The target is small ribosomal subunit protein uS17c from Cyanophora paradoxa.

Target sequence: MASKERVGVVIRNPQEKTVIVAVNNRVRHNKYSKIIIRTKKYQVHDHSHICKLGDEVKISEVKPISKTKRWIISEVLSSTVNPEKFGD

Starting minibinder sequence: HLSPEERRVKREILRRYARAYKRAFRIAAKVDDPEERRRVLEREIDRGVLLINARYLYEGYDLYPSLEEFEELRSMAQEEVEAEVAAAAQ

A model of the two together, with the target as the first chain:
Amino acid sequence: MASKERVGVVIRNPQEKTVIVAVNNRVRHNKYSKIIIRTKKYQVHDHSHICKLGDEVKISEVKPISKTKRWIISEVLSSTVNPEKFGD
Amino acid sequence: HLSPEERRVKREILRRYARAYKRAFRIAAKVDDPEERRRVLEREIDRGVLLINARYLYEGYDLYPSLEEFEELRSMAQEEVEAEVAAAAQ
């Protein structure tokens, strides 16, 4: 099984090698079988210190070596993402 | 239950969602294969929603559209882009 990947945006950088990434989750609404979108925060290891606030990143699930950190930065998809310019 | 400031921010968020949906439909409309078009549409919607959510979470707001608001925004965007495509084909 390939590792799970998610795409998200760095919203916080609380420590030198840790970033918080916001990722959308598609959640099925029981009553109407509709899909809704909710955003979750993931604690992600950025060993190489390559991410900055606002970057769009791909994160990959790693083998469980810690209960609190199971994701790493796999790739920076867009080096500068500005939500303000998104909606122009 | 929103404060006046939160109501103003919520309206801005909804406006940005509307633009994101329209952009997603326009991108998908360029894809000929119906199944691939659907996948592209959902991916671009997810990307747009994520970027908006991430911005407002960064600013300290947790103000998502309701299920009804999402459905309305999606439906309106679909209709608008379909009309644009039909007009361009004339």

Nothing here is measured: every structure and every effect on binding is a model's prediction.

## Step 1: L57N

Variant L57N is annotated as affinity-lowering in the prediction. A hydrophobic leucine in binder helix 2 becomes a polar amide. The model cannot place either design on the target with confidence, so contacts do not explain the drop. The starting design remains the reference, the best design so far and the one on which the next substitution is made.

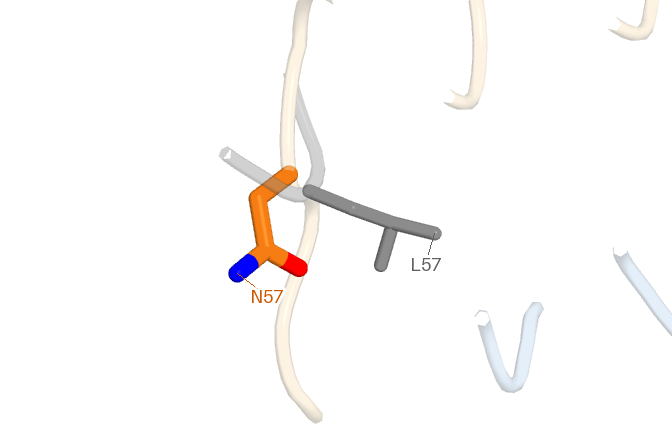
L57N with the old binder laid onto the new pose, old side chain gray and new one orange; target residues, blue in close-ups, are too distant here to be drawn. Here and below, any dashes link polar atoms that lie close in one sampled model; the text goes by what most predictions agree on, which may be fewer bonds.

## Step 2: A54L

Think of A54L as a predicted downgrade to binding. A methyl group in binder helix 2 grows into a branched side chain. The position may have little room, but with no reliable pose before or after, that is only a guess. Ala54 stays.

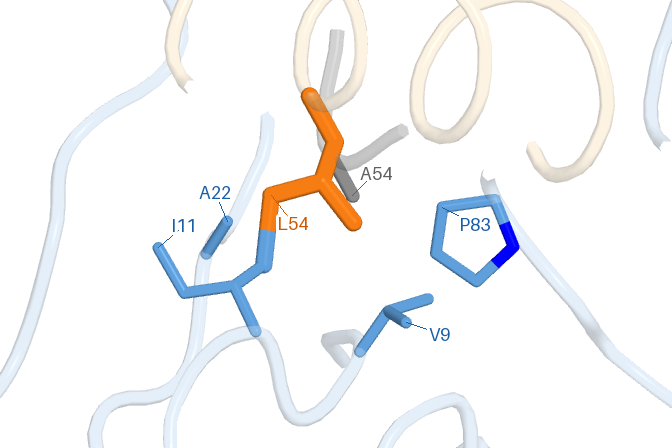
A54L with target Val9, Ile11, Ala22 and Pro83.

## Step 3: V49H+N53T+L57F

Here's the takeaway for V49H+N53T+L57F: predicted binding deteriorates. Along one face of binder helix 2, valine becomes a polar ring, asparagine a beta-branched alcohol, and leucine a larger aromatic. Docking remains uncertain, and no single substitution can be blamed. All three are dropped.

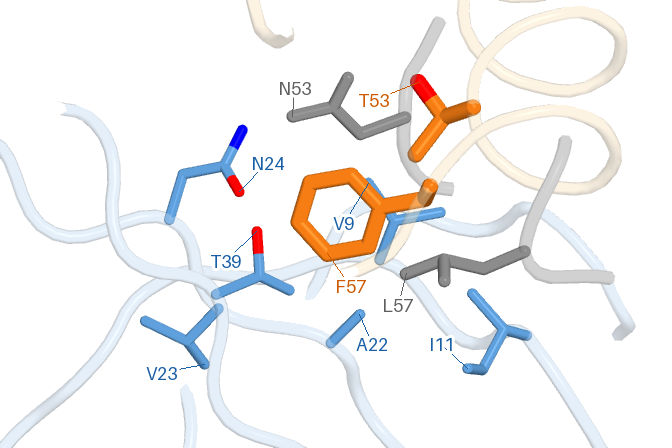
L57F and N53T with target Val9, Ile11, Ala22, Val23, Asn24 and Thr39.

## Step 4: L67K

Modeling suggests that, upon L67K, the binder loses affinity for the target. A long, positively charged side chain replaces a hydrophobic one in binder helix 3. There are no trustworthy contacts to account for the loss, and the starting design is still the reference.

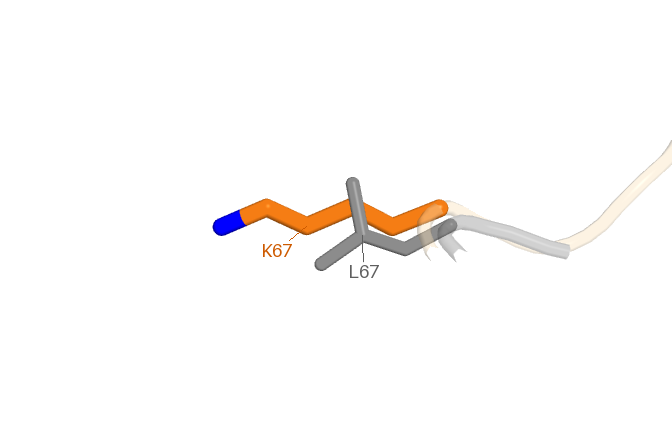
L67K with the old binder laid onto the new pose and no target residue near enough to draw.

## Step 5: L67V

L67V makes predicted binding stronger. Where the Leu67 design has no settled position, the variant docks confidently, with Val67 of binder helix 3 against target His29, Tyr32 and Ile36. Those rings and that aliphatic side chain offer a good surface for a nonpolar partner. Since leucine is nonpolar too, the difference probably lies in shape: valine branches right next to the backbone and may fit this patch more neatly. The L67V design becomes the reference.

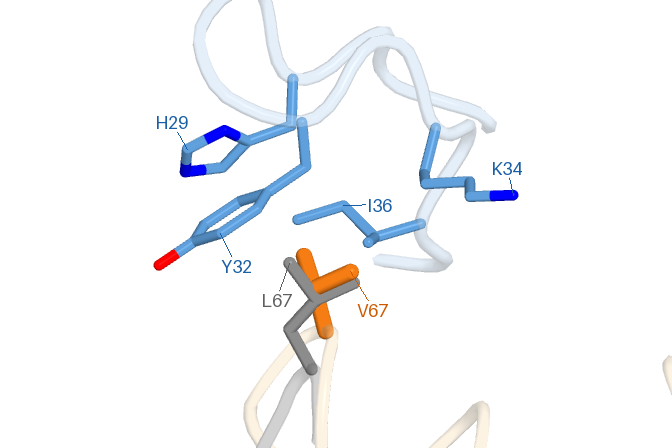
L67V with target His29, Tyr32, Lys34 and Ile36.

## Step 6: R55F

The R55F variant is predicted to engage the target far less strongly than the reference does. Binder Arg55, in helix 2, hydrogen-bonds to the backbone of target Glu84, lies against Glu84 and Phe86, and forms a salt bridge with Asp88. Phenylalanine offers a packing surface but neither a charge nor a hydrogen-bond donor, which likely explains why the variant has no well-defined pose. Arg55 stays.

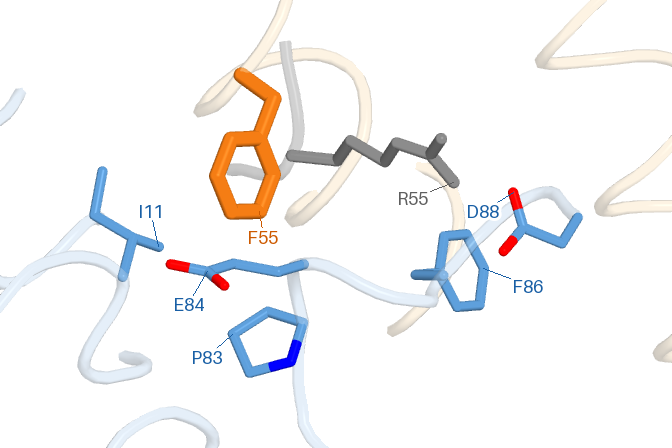
R55F with target Ile11, Pro83, Glu84, Phe86 and Asp88.

## Step 7: L57E

Variant L57E is annotated by the model as strongly affinity-lowering. In the reference, Leu57 of binder helix 2 rests on target Thr39, in a strand. With glutamate there, the docking becomes uncertain. A carboxylate is costly to pull out of water, so it is plausibly a poor replacement for this nonpolar contact. The reference is unchanged.

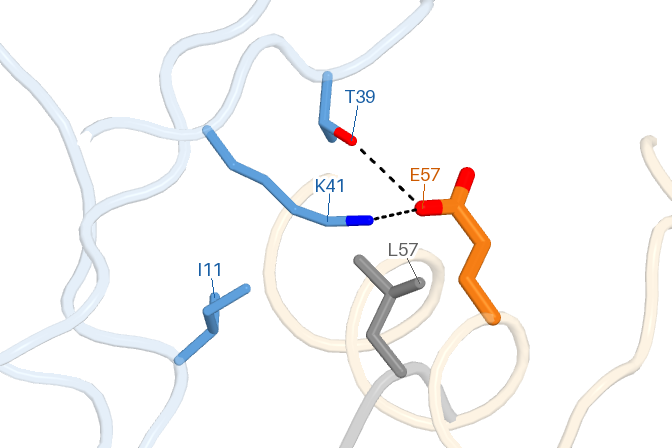
L57E with target Ile11, Thr39 and Lys41.

## Step 8: D46S

Think of D46S as a large downgrade to modeled binding. Binder Asp46, in helix 2, makes a backbone hydrogen bond to target Asn24 and a salt bridge with target Arg26. Serine could in principle keep the backbone bond, yet the model no longer settles on a pose. Its short hydroxyl side chain may lack the reach or geometry to engage this polar patch. Asp46 is retained.

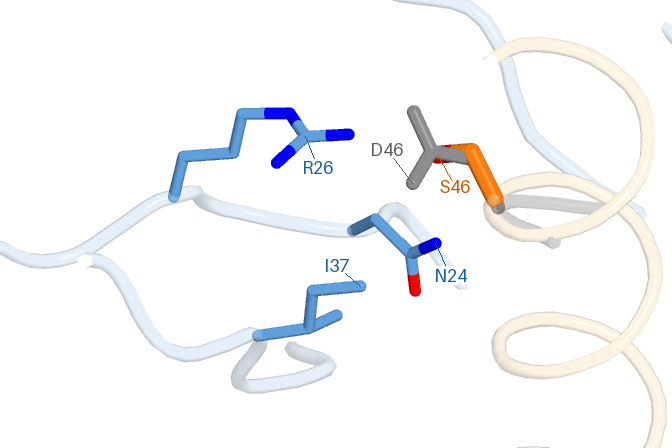
D46S laid onto the earlier design's pose, with target Asn24, Arg26 and Ile37.

## Step 9: L51A

The takeaway for L51A: computed binding deteriorates. Leu51 of binder helix 2 sits against target Phe86, a favorable pairing of an aliphatic side chain with an aromatic ring. Alanine is probably too short to cover the ring, and the variant cannot be placed reliably. Leu51 stays.

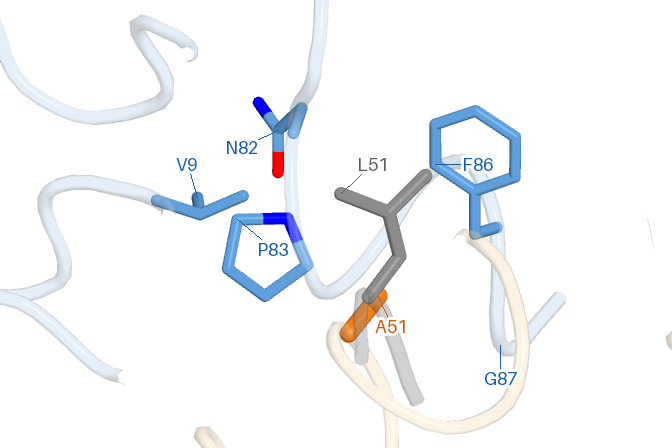
L51A with target Val9, Asn82, Pro83, Phe86 and Gly87.

## Step 10: R16N+L50W+A54R

Modeling suggests that, upon R16N+L50W+A54R, the binder loses a great deal of affinity. In the reference, binder Arg16 reaches from helix 1 to hydrogen-bond with the backbone of target Gly87 and form a salt bridge with Asp88. In helix 2, binder Leu50 nestles among target Gly8, Val9, Ala22, Val23 and Asn24, while binder Ala54 meets target Phe86.

The variant has no dependable pose. Asparagine gives up arginine's charge and length, and the much larger tryptophan and arginine could crowd a close-fitting surface. Any of these might be responsible, and this step cannot separate them. None is carried forward.

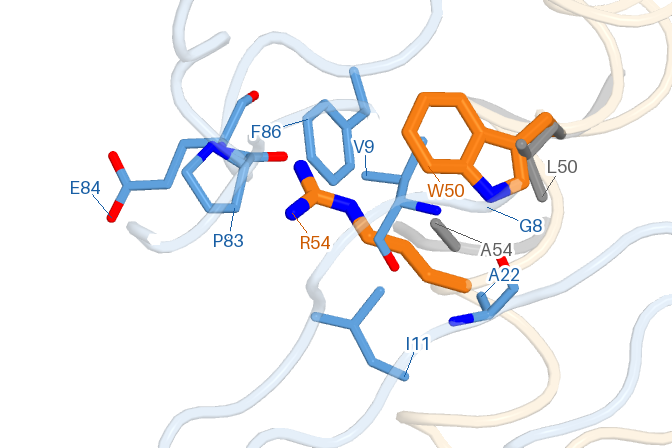
L50W and A54R laid onto the earlier design's pose, with target residues including Gly8, Val9, Ala22 and Phe86.

## Step 11: I52H

I52H makes predicted binding much weaker. Ile52 of binder helix 2 only grazes target Gly87, so its contacts do not explain why the docking loses its definition. A polar ring might disturb the binder's own packing, but that is conjecture. The reference keeps Ile52.

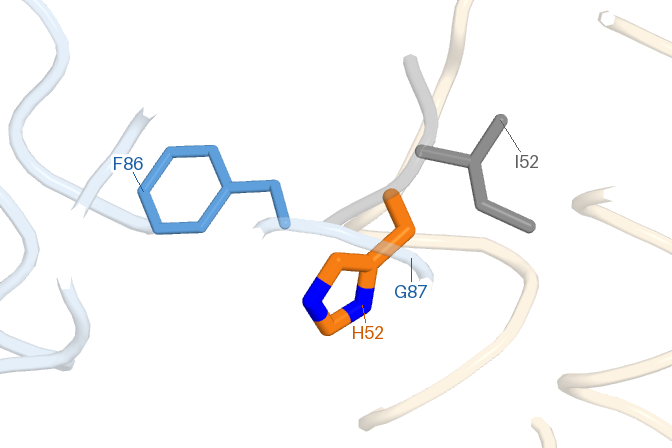
I52H laid onto the earlier design's pose, with target Phe86 and Gly87.

## Step 12: D46F

In the model, the D46F variant engages the target far less strongly than the reference does. A bulky nonpolar ring replaces the binder aspartate that faces target Asn24 and Arg26, and no clear binding mode emerges. Together with D46S, this suggests that the site prefers a polar group of about aspartate's size and shape. Asp46 stays again.

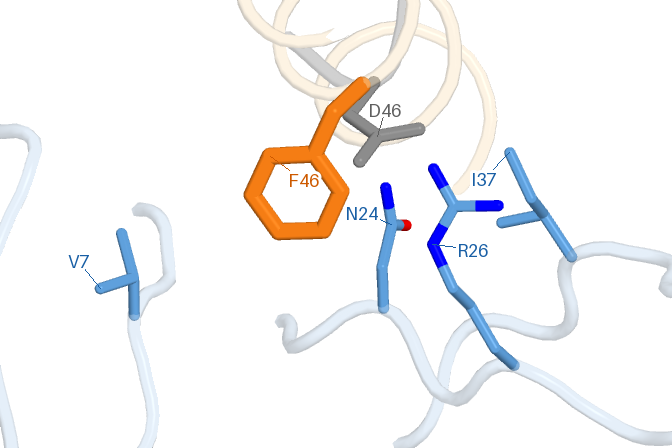
D46F laid onto the earlier design's pose, with target Val7, Asn24, Arg26 and Ile37.

## Step 13: Y64Q

Variant Y64Q is annotated as strongly affinity-enhancing in the prediction. Binder Tyr64, in the loop between helices 2 and 3, leans on target Arg38 and Thr39 and hydrogen-bonds to the Thr39 backbone. Gln64 keeps both interactions with Thr39 but lets go of Arg38.

The gains appear nearby: binder Pro65 forms a backbone hydrogen bond to target Arg38, and binder Phe70 now meets target Ile36 and Ile37. The slimmer, more flexible glutamine may let the loop and helix 3 settle closer to this strand. The new reference carries Y64Q+L67V.

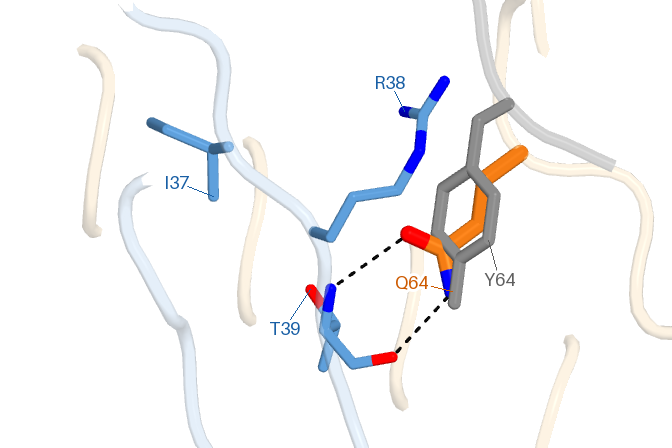
Y64Q with target Ile37, Arg38 and Thr39.

## Step 14: Y58M

Think of Y58M as a roughly neutral substitution for predicted binding. Tyr58 of binder helix 2 contacts target Ile11, Leu53 and Pro83, and methionine keeps the first two.

Other contacts shift. Binder Leu51 picks up target Val81, binder Leu57 picks up target Ile11, and binder Ala54 trades target Phe86 for Val9. Binder Arg16 loses its hydrogen bond to target Gly87 and its salt bridge with Asp88. Gains and losses seem to balance, and this hydrophobic patch apparently does not require a ring. The reference keeps Tyr58.

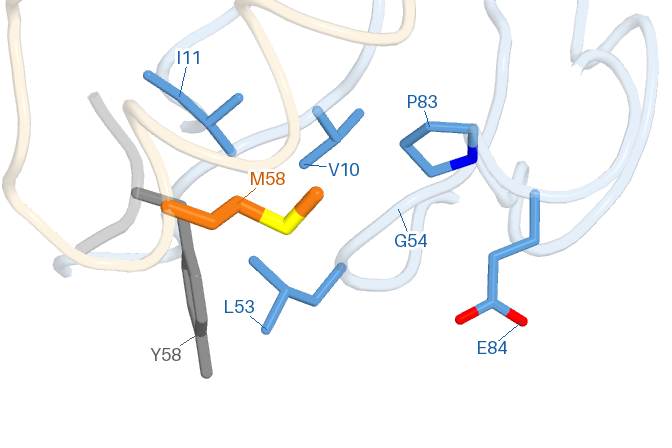
Y58M with target Val10, Ile11, Leu53, Gly54, Pro83 and Glu84.

## Step 15: E59L+E68Q+F70V

Here's the takeaway for E59L+E68Q+F70V: predicted binding improves. Binder positions 59, in helix 2, and 68, in helix 3, have no persistent contact with the target before or after. Binder Val70, also in helix 3, gives up the contacts of Phe70 with target Ile36 and Ile37.

The contacts therefore do not explain the gain. Removing two negative charges or altering the binder's internal packing might help, but no substitution can be credited alone. All three join Y64Q+L67V in the reference.

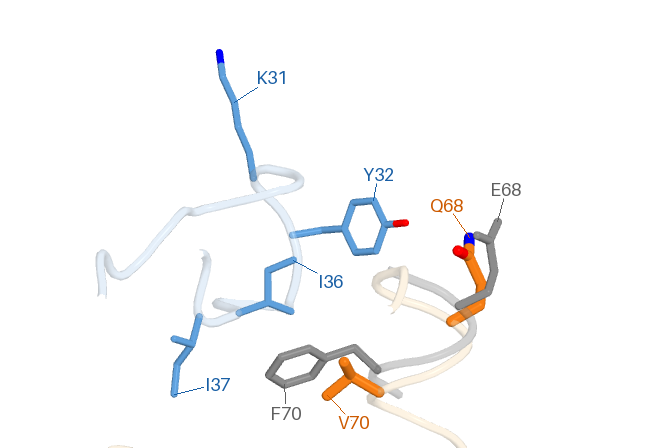
F70V and E68Q with target Lys31, Tyr32, Ile36 and Ile37.

## Step 16: L57E

Modeling suggests that, upon L57E, the updated binder loses much of its affinity for the target. Binder Leu57 again rests on target Thr39, whereas Glu57 only brushes target Ile11, Thr39 and Lys41, with no salt bridge to the lysine. The likely cost is a charge brought into the interface without a partner, in place of useful packing. The result agrees with step 7, and Leu57 stays.

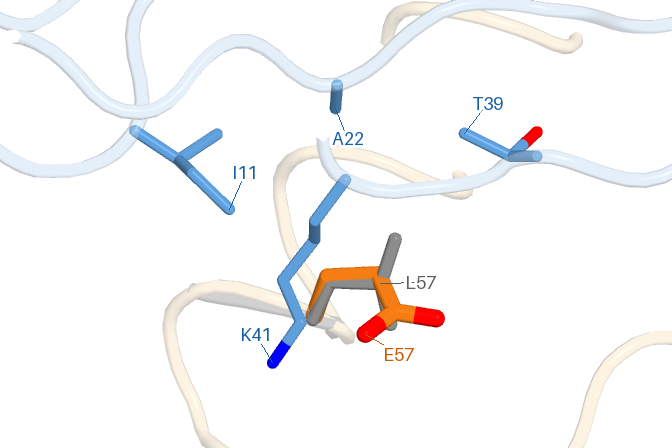
L57E with target Ile11, Ala22, Thr39 and Lys41.

## Step 17: D46N

D46N makes little difference to predicted binding. In the current reference, binder Asp46 hydrogen-bonds to target Asn24 through both backbone and side chain, and the earlier salt bridge with target Arg26 is absent. Asn46 keeps only the backbone bond, and binder Glu71 loses its contact with target Lys34.

A negative charge thus seems dispensable here, at least in this background. Asparagine closely matches aspartate in size and shape, which may be what sets it apart from serine and phenylalanine. The reference keeps Asp46.

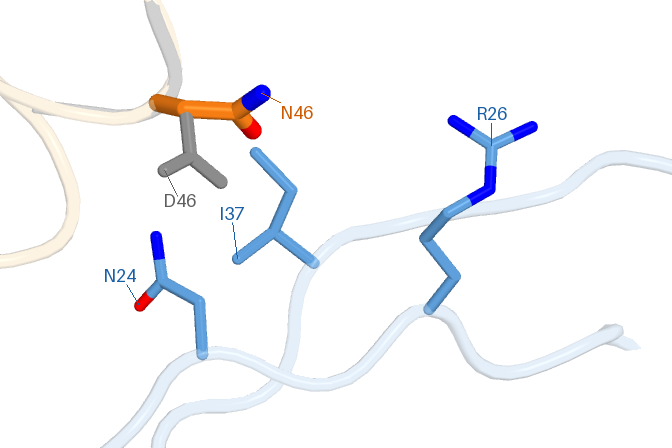
D46N with target Asn24, Arg26 and Ile37.

## Step 18: R47M

The R47M variant is expected to engage the target about as strongly as the reference does. Arg47 of binder helix 2 forms a salt bridge with target Glu56. Methionine makes no lasting target contact, while binder Leu50 gains one with target Gly8. The salt bridge may be worth little, as is common for those exposed to water, or the added packing may offset its loss. Arg47 is retained.

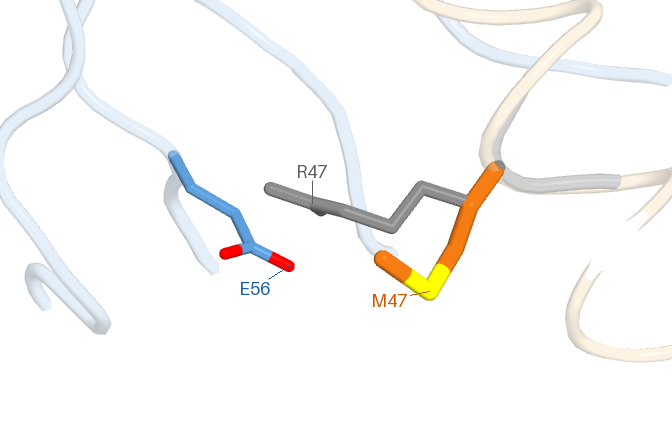
R47M with target Glu56.

## Step 19: V67I

Variant V67I is annotated by the model as affinity-preserving. Val67 of binder helix 3 contacts target His29 and Ile36, and the slightly longer isoleucine also reaches Lys34, with no clear benefit. Both residues are nonpolar and beta-branched, which supports the idea that shape distinguishes them from leucine. Val67 stays.

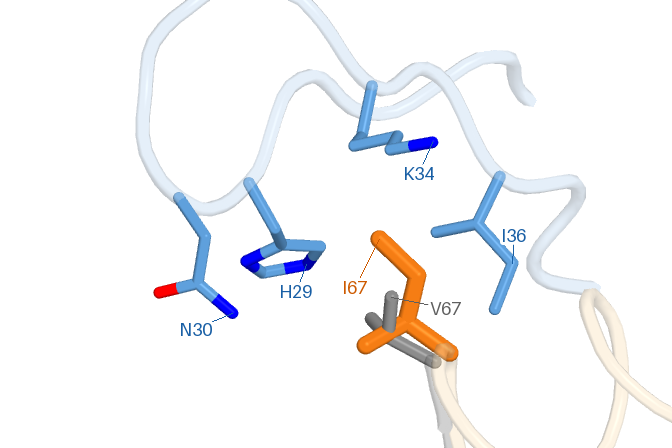
V67I with target His29, Asn30, Lys34 and Ile36.

## The best design

The best design overall is the reference from step 15, which carries E59L+Y64Q+L67V+E68Q+F70V. Its predicted binding is far better than that of the start, and its interface is modeled with confidence.

Final sequence: HLSPEERRVKREILRRYARAYKRAFRIAAKVDDPEERRRVLEREIDRGVLLINARYLYLGYDLQPSVQEVEELRSMAQEEVEAEVAAAAQ

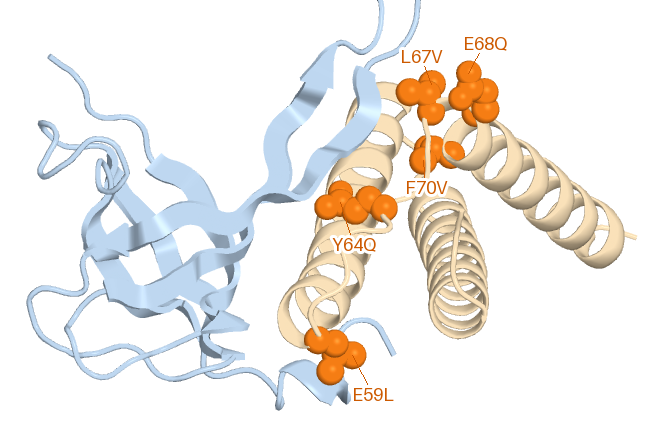
The whole final complex, with the target pale blue, the binder pale orange, and side chains that differ from the start as orange spheres.

## What the predictions favor

Binder helix 2 carries most of the interface, and the predictions favor a largely nonpolar face on it. Leu50 sits on target Val9, Ala22, Val23 and Asn24, Leu51 and Ala54 on target Phe86, and Leu57 on target Thr39. Binder Val49 adds packing against target Ile37, and binder Asn53 a hydrogen bond to target Thr39. Position 58 accepts tyrosine or methionine against target Ile11 and Leu53.

Polar residues flank this face. The model favors arginine at binder position 55, which in the final design hydrogen-bonds to the backbone of target Glu84 and Phe86, and aspartate or asparagine at 46, opposite target Asn24. The salt bridge from binder Arg47 appears optional. Beyond helix 2, it favors glutamine over tyrosine at 64, beside the backbone of target Thr39, and valine or isoleucine at 67, against target His29 and Ile36.

On the binder, the predictions argue against asparagine or glutamate at 57, serine or phenylalanine at 46, phenylalanine at 55, histidine at 52, alanine at 51, and lysine or leucine at 67. Added bulk at 50 and 54 also looks unfavorable, though that evidence comes only from combined substitutions or uncertain poses.